# Mutating a minibinder against a ribonucleoside-diphosphate reductase

The starting design is a helical minibinder of 94 residues, modelled against ribonucleoside-diphosphate reductase from Enterovirga sp. DB1703. The target sequence may represent just one domain of the enzyme.

Target: MTRSRLPQRRICERFDMTRGNIGYAVTVGFDGSSPREIFVSTHRNTGEMTALARDAAILASLALQYGCPLHVMQAALTRESDGTAAGLAGAVIDQIIERGIAA

Starting design: SKENAKTIIKLFEKFLAALDEDEDEEEDEENDKKIDSIAKSLAKAAKKGGLKSHVADRLESMGNLAKAGPKLRKQVKKNLKSAINILKKFLKSQ

Here is the predicted structure of the unmutated complex.
Amino acid sequence: MTRSRLPQRRICERFDMTRGNIGYAVTVGFDGSSPREIFVSTHRNTGEMTALARDAAILASLALQYGCPLHVMQAALTRESDGTAAGLAGAVIDQIIERGIAA
Amino acid sequence: SKENAKTIIKLFEKFLAALDEDEDEEEDEENDKKIDSIAKSLAKAAKKGGLKSHVADRLESMGNLAKAGPKLRKQVKKNLKSAINILKKFLKSQ
């Protein structure tokens, strides 16, 4: 049996998502394999919408930097009756988990 | 640390209380100063806990959105409640 090491360290991952006809660019920053930061920006440069998205991302980043697992964050965020995210922060966390970026 | 996270939760709860006191008063200078003081304490506590500086800086500026009007204040309150819930559930699972 051979032991192998894969040099797969992710510094950041970026993806686009759409919610409510607004496009968002999401960047996930890593420390090794652990997600530690989330940055969210809008494709439209509207000051208030951009600031609200950034503040939601900053609060999520705070939880990550305390070591909170993504699944705990997902469970703590508000859900619609069909199980989908009620807000932007939950939608972003769902996408990070679904895409397997921090599996 | 666990103790630093508890301090952050307490400050978030103070922030929420200040926003609730200002529900029908948009230009209360005394309450605006209270919100600013709490935001500064949040940033200081975050830096002491080793959080990255941009997170601490954005925590300090979050009060500006809360003072911009009732719609933004309501959204800031929702974000604070979510952050409190996340951190409390995390600490409980430790």

Every structure and outcome here is predicted; none is measured.

The binder meets a mostly helical surface using helices 1, 3 and 4 and the loop before helix 3. Its nonpolar side chains gather around target Leu59, Leu62 and Tyr66, and helix 4 stretches from target Leu52 across to Met73, Ala76 and Leu77. At a more polar edge, binder Lys52 and His54 reach Glu37 on a target strand.

## 1. Binder position 55

Glutamate in place of Val55 is predicted to impair binding. The valine, on helix 3, rests against target Leu62, whereas the variant has no reliable placement on the target. A carboxylate probably pays too much to shed water beside that leucine.

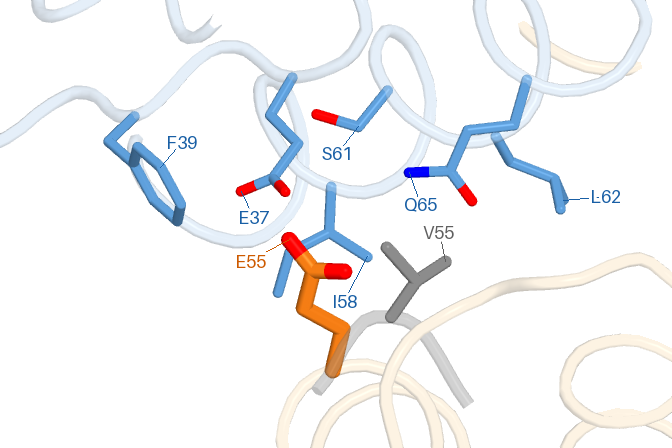
Glutamate (orange) in place of binder Val55 (gray), with target residues in blue, including Ile58, Leu62 and Gln65. Here and below, any dashes link polar atoms that lie close in one sampled model; some don't hold up in repeat predictions, and the text doesn't count them.

## 2. Binder position 90

With tyrosine in place of Phe90, predicted affinity is lower. The phenylalanine on helix 4 lies along target Tyr66, Gly67, Cys68 and Pro69, where a helix turns into a loop. The variant's pose is uncertain, but the added hydroxyl may find neither room nor a partner there.

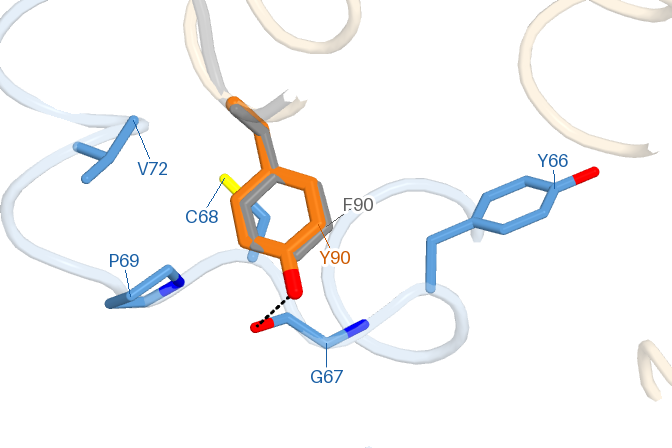
Tyrosine in place of binder Phe90, with target Tyr66 through Pro69 and Val72.

## 3. Binder positions 5, 51 and 72

Tryptophan in place of Ala5, asparagine in place of Leu51 and valine in place of Leu72 are together expected to hurt. Originally, Ala5 touches target Tyr66, the loop's Leu51 covers target Leu62, Gln65 and Tyr66, and Leu72 meets target Glu48 and Leu52. Crowding or lost nonpolar cover could be responsible, but no trustworthy complex emerges and no single mutation can be blamed.

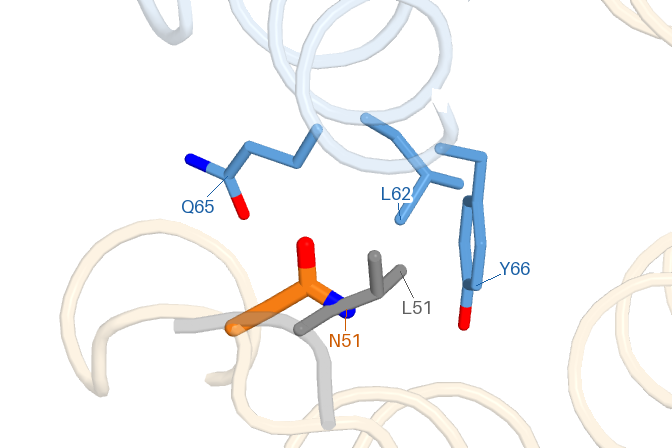
Asparagine in place of binder Leu51, with target Leu62, Gln65 and Tyr66.

## 4. Binder position 86

Arginine in place of Ile86 is predicted to be deleterious. The isoleucine on helix 4 sits against target Met73, Ala76 and Leu77. The variant cannot be positioned with confidence; presumably this greasy patch offers little to a long, charged side chain.

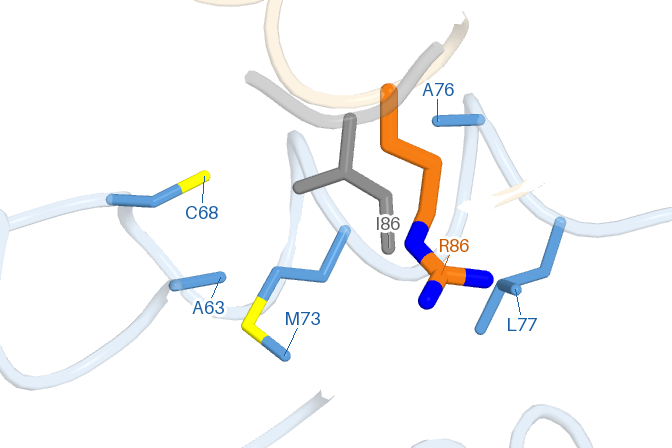
Arginine in place of binder Ile86, overlaid on the earlier design's pose, with target Met73, Ala76 and Leu77.

## 5. Binder position 87

Aspartate in place of Leu87 is predicted to be harmful. From helix 4, the leucine contacts target Leu62, Ala63 and Tyr66. The aspartate's contacts are unresolved, though it would likely remove packing and bury a charge. The starting design remains the running best.

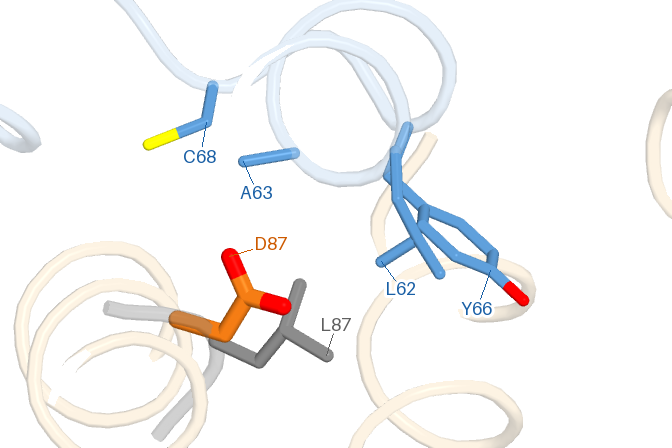
Aspartate in place of binder Leu87, overlaid on the earlier design's pose, with target Leu62, Ala63 and Tyr66.

## 6. Binder position 54

With tyrosine in place of His54, predicted affinity is much higher. The histidine, early in helix 3, hydrogen-bonds to target Glu37 and leans on it and on target Phe39. Tyrosine keeps these contacts, reaches target Ile58 and adds a hydrogen bond to target Gln65. The longer aromatic seems to bridge the target's strand and helix, outweighing losses elsewhere, such as the hydrogen bond from binder Asn85 to the backbone of target Ala76. This variant becomes the running best.

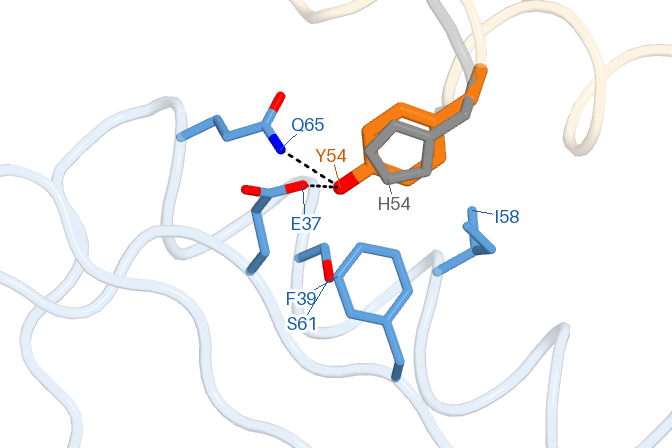
Tyrosine in place of binder His54, with target Glu37, Phe39, Ile58 and Gln65.

## 7. Binder positions 51, 52 and 58

Isoleucine in place of Leu51, serine in place of Lys52 and glutamine in place of Arg58 are predicted to be neutral as a set. Salt bridges from Lys52 to target Glu37 and from Arg58 to target Asp55 disappear, as do the hydrogen bonds of binder Tyr54. In exchange, the serine side chain hydrogen-bonds to target Gln65, the isoleucine touches that residue, and binder Phe12 meets target Leu62. These and other packing gains may offset the losses. None of the mutations is kept.

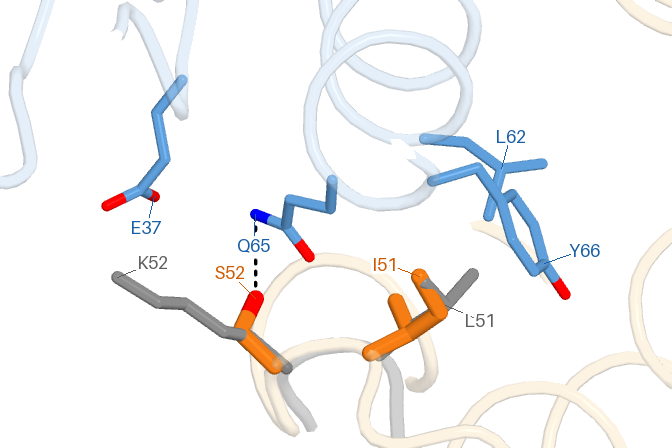
Isoleucine and serine in place of binder Leu51 and Lys52, with target Glu37, Leu62, Gln65 and Tyr66.

## 8. Binder position 51

Isoleucine in place of Leu51, on its own, is predicted to be harmless. Both isomers cover target Leu62 and Tyr66, which is probably what matters here. Isoleucine also touches target Gln65, while binder Tyr54 loses its hydrogen bond to that residue. Leucine stays.

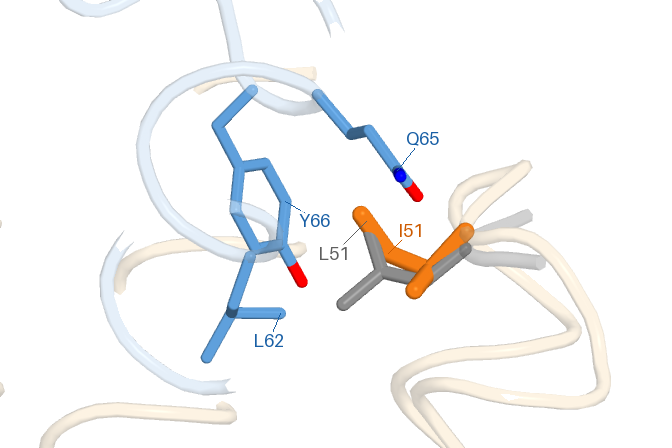
Isoleucine in place of binder Leu51, with target Leu62, Gln65 and Tyr66.

## 9. Binder position 80

Valine in place of Leu80 is predicted to improve binding. Either side chain, on helix 4, only grazes target Leu59. Binder Phe12 regains contact with target Leu62, but it does so in the two preceding neutral variants too, so the contacts do not really explain the gain. Val80 joins Tyr54 in the running best.

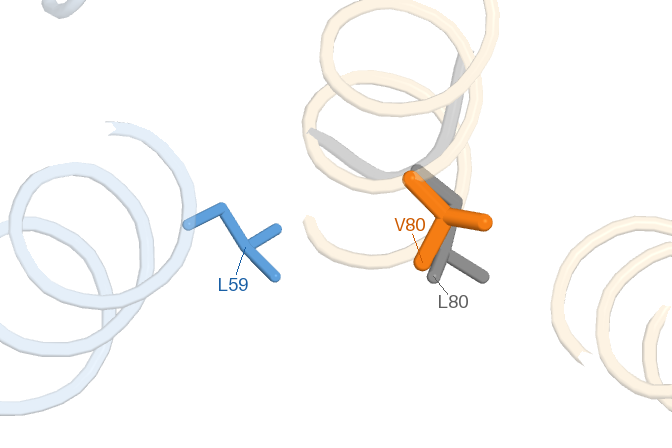
Valine in place of binder Leu80, with target Leu59.

## 10. Binder position 86

Threonine in place of Ile86 is predicted to be strongly deleterious. It still touches target Met73 but no longer reaches target Ala76 or Leu77. Threonine branches like isoleucine yet is shorter and polar, so this result and the arginine variant both suggest that the patch needs nonpolar bulk.

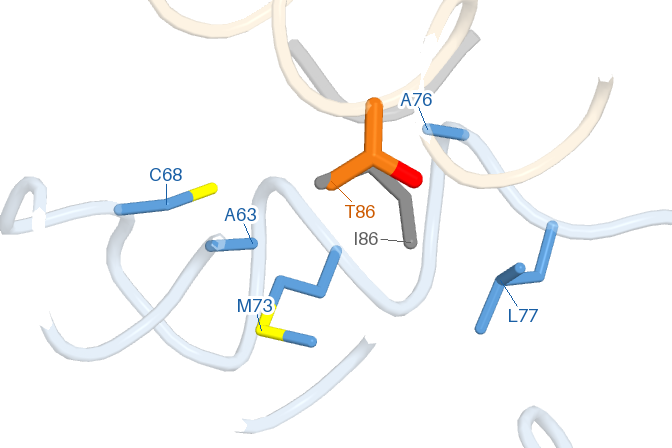
Threonine in place of binder Ile86, with target Met73, Ala76 and Leu77.

## 11. Binder position 52

With serine in place of Lys52, predicted affinity is far lower. The backbone hydrogen bond to target Gln65 survives and the hydroxyl adds another, but the salt bridge to target Glu37 goes. Binder Tyr54 also loses its hydrogen bonds to target Glu37 and Gln65, suggesting that lysine helps organize this polar edge.

The same losses are tolerated in variant 7, which has two accompanying mutations and lacks Val80, so their cost appears to depend on context. Lysine stays.

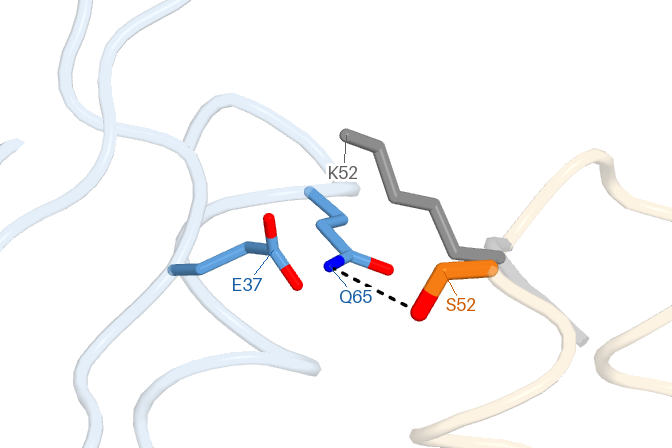
Serine in place of binder Lys52, with target Glu37 and Gln65.

## 12. Binder positions 59, 82 and 89

Phenylalanine in place of binder Leu59, proline in place of Ser82 and alanine in place of Lys89 are together expected to hurt badly. Phenylalanine retains the contact with target Leu62, and proline makes fuller contact with target Leu77. Alanine gives up most of the lysine's packing against target Val72, Ala75 and Ala76, and binder Val55, Leu65 and Leu72 also lose contacts. Proline, lacking a backbone NH, could distort helix 4, but its effect is not isolated.

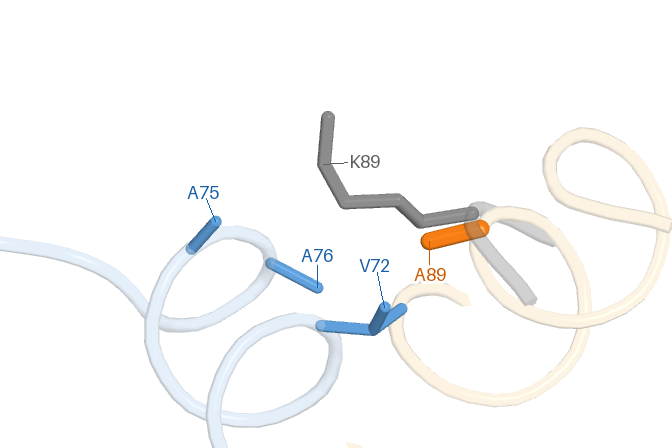
Alanine in place of binder Lys89, with target Val72, Ala75 and Ala76.

## 13. Binder position 51

Isoleucine in place of Leu51, now alongside Val80, leaves predicted affinity about the same. Both side chains touch target Leu62, Gln65 and Tyr66, and binder Leu87 slips off target Leu62 without evident cost. The running best is unchanged.

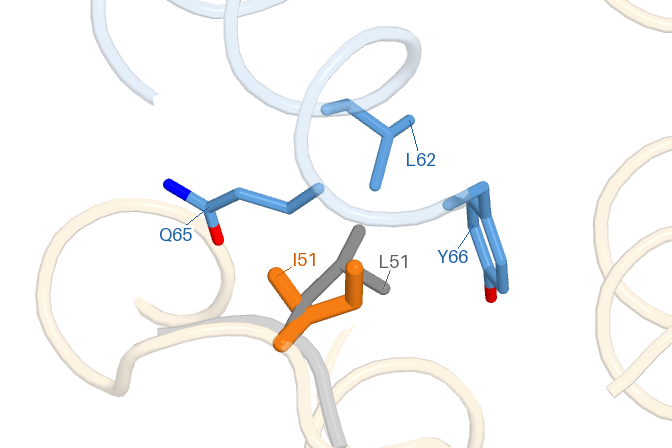
Isoleucine in place of binder Leu51, beside target Leu62, Gln65 and Tyr66.

## 14. Binder position 93

Valine in place of Ser93 is predicted to be neutral. At the end of helix 4, either residue merely brushes target Val72, so the added nonpolar surface probably goes unused. Serine is retained.

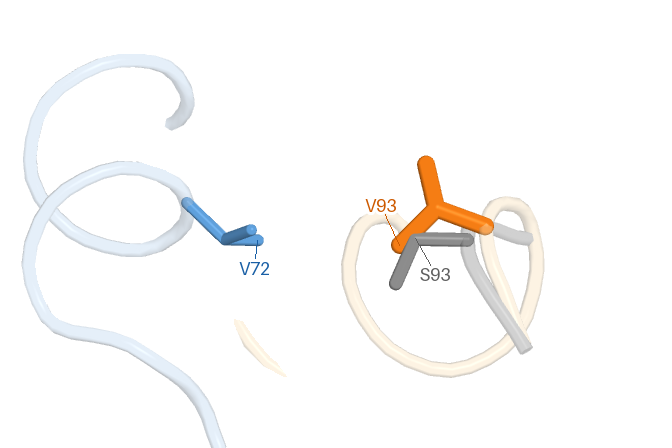
Valine in place of binder Ser93, with target Val72.

## 15. Binder position 78

Histidine in place of Lys78 is expected neither to help nor to hurt. Neither residue makes a lasting target contact from this spot on helix 4. Elsewhere, binder Lys52 comes near the similarly charged target Arg10, with no apparent penalty. The mutation is not carried forward.

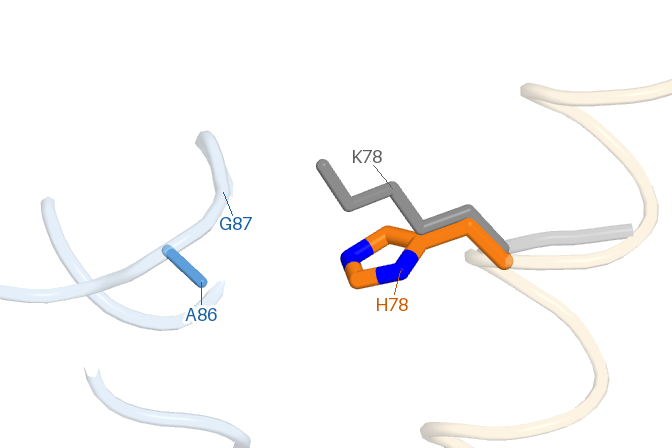
Histidine in place of binder Lys78, with target Ala86 and Gly87.

## 16. Binder positions 8, 31 and 75

Methionine in place of Ile8, phenylalanine in place of Asn31 and glycine in place of Gln75 are together predicted to be beneficial. On helix 1, methionine lies against target Tyr66 as isoleucine does, while position 31 on helix 2 has no persistent target contact either way.

On helix 4, glycine largely gives up the glutamine's contact with target Leu52, and binder Asn79 gains a hydrogen bond to that leucine's backbone. Removing a side chain may let the helix settle closer, but the credit cannot be divided. All three mutations enter the running best.

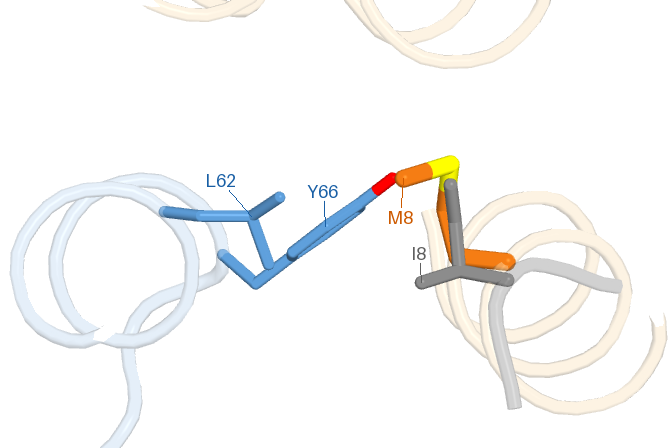
Methionine in place of binder Ile8, with target Leu62 and Tyr66.

## 17. Binder position 8

With tryptophan in place of Met8, predicted affinity is essentially unchanged. The indole keeps the contact with target Tyr66, hydrogen-bonds to it and reaches target Leu62. Meanwhile, binder Asn4 loses its hydrogen bond to that tyrosine, and binder Ala5 its packing. The large ring seems to trade its neighbours' contacts for its own, and methionine stays.

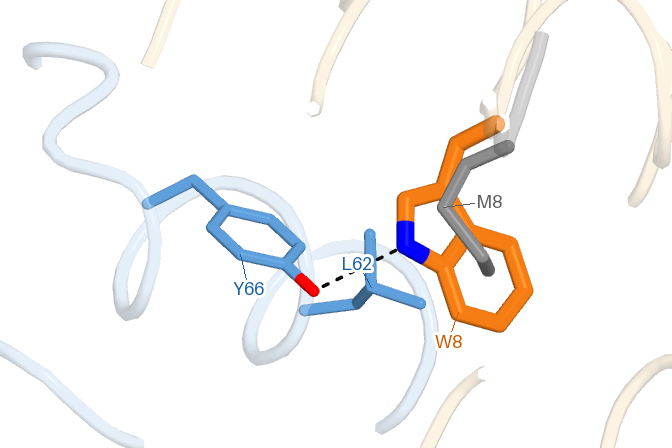
Tryptophan in place of binder Met8, with target Leu62 and Tyr66.

## 18. Binder position 51

Isoleucine in place of Leu51, on the current running best, is predicted to be neutral. It keeps target Leu62 and Tyr66 covered and adds target Gln65, while binder Lys52 and Leu87 lose some packing. The isomers look interchangeable, and leucine remains.

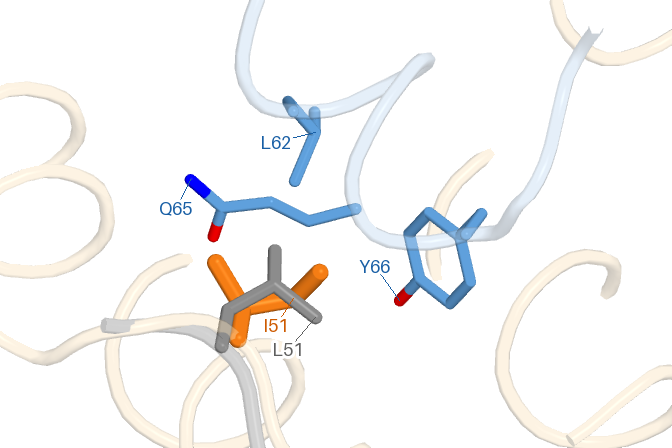
Isoleucine in place of binder Leu51, near target Leu62, Gln65 and Tyr66.

## 19. Binder position 89

Methionine in place of Lys89 is expected to make little difference. Both lie across target Val72, Ala75 and Ala76, which suggests that lysine contributes through its hydrocarbon stem more than its charge. The mutation is not adopted.

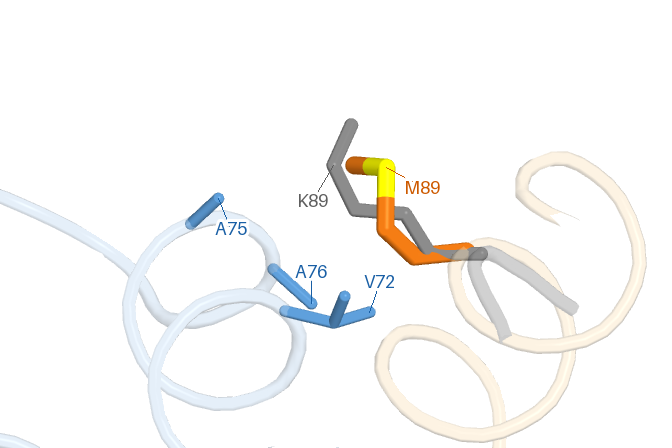
Methionine in place of binder Lys89, with target Val72, Ala75 and Ala76.

## The overall best

Variant 16 is the best design, carrying Met8, Phe31, Tyr54, Gly75 and Val80. Its predicted affinity is much higher than the starting design's, and its interface is modelled with confidence.

Final design: SKENAKTMIKLFEKFLAALDEDEDEEEDEEFDKKIDSIAKSLAKAAKKGGLKSYVADRLESMGNLAKAGPKLRKGVKKNVKSAINILKKFLKSQ

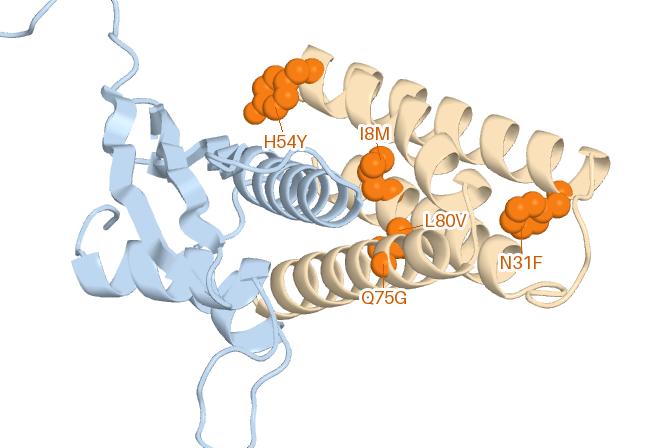
The final complex, with the target pale blue, the binder pale orange and side chains that differ from the start as orange spheres.

## What this target wants from a binder

The predictions favor a nonpolar core. Binder Val55 and Leu87 meet target Leu62, binder Ile86 covers target Met73, Ala76 and Leu77, and binder Phe90 lies along target Tyr66 through Pro69. Leucine and isoleucine serve about equally at binder position 51, as do methionine and tryptophan at 8, and lysine and methionine at 89.

At the polar edge, they favor tyrosine at binder position 54, the clearest single gain, where it combines packing with hydrogen bonds to target Glu37 and Gln65. Lysine is the safer choice at binder position 52, pairing with target Glu37. Binder Val80 is favored for unclear reasons, and Met8, Phe31 and Gly75 are supported only as a group.

The predictions argue against glutamate at binder position 55, aspartate at 87, arginine or threonine at 86, and even an added hydroxyl on Phe90. Proline within helix 4 is suspect, though never tested alone.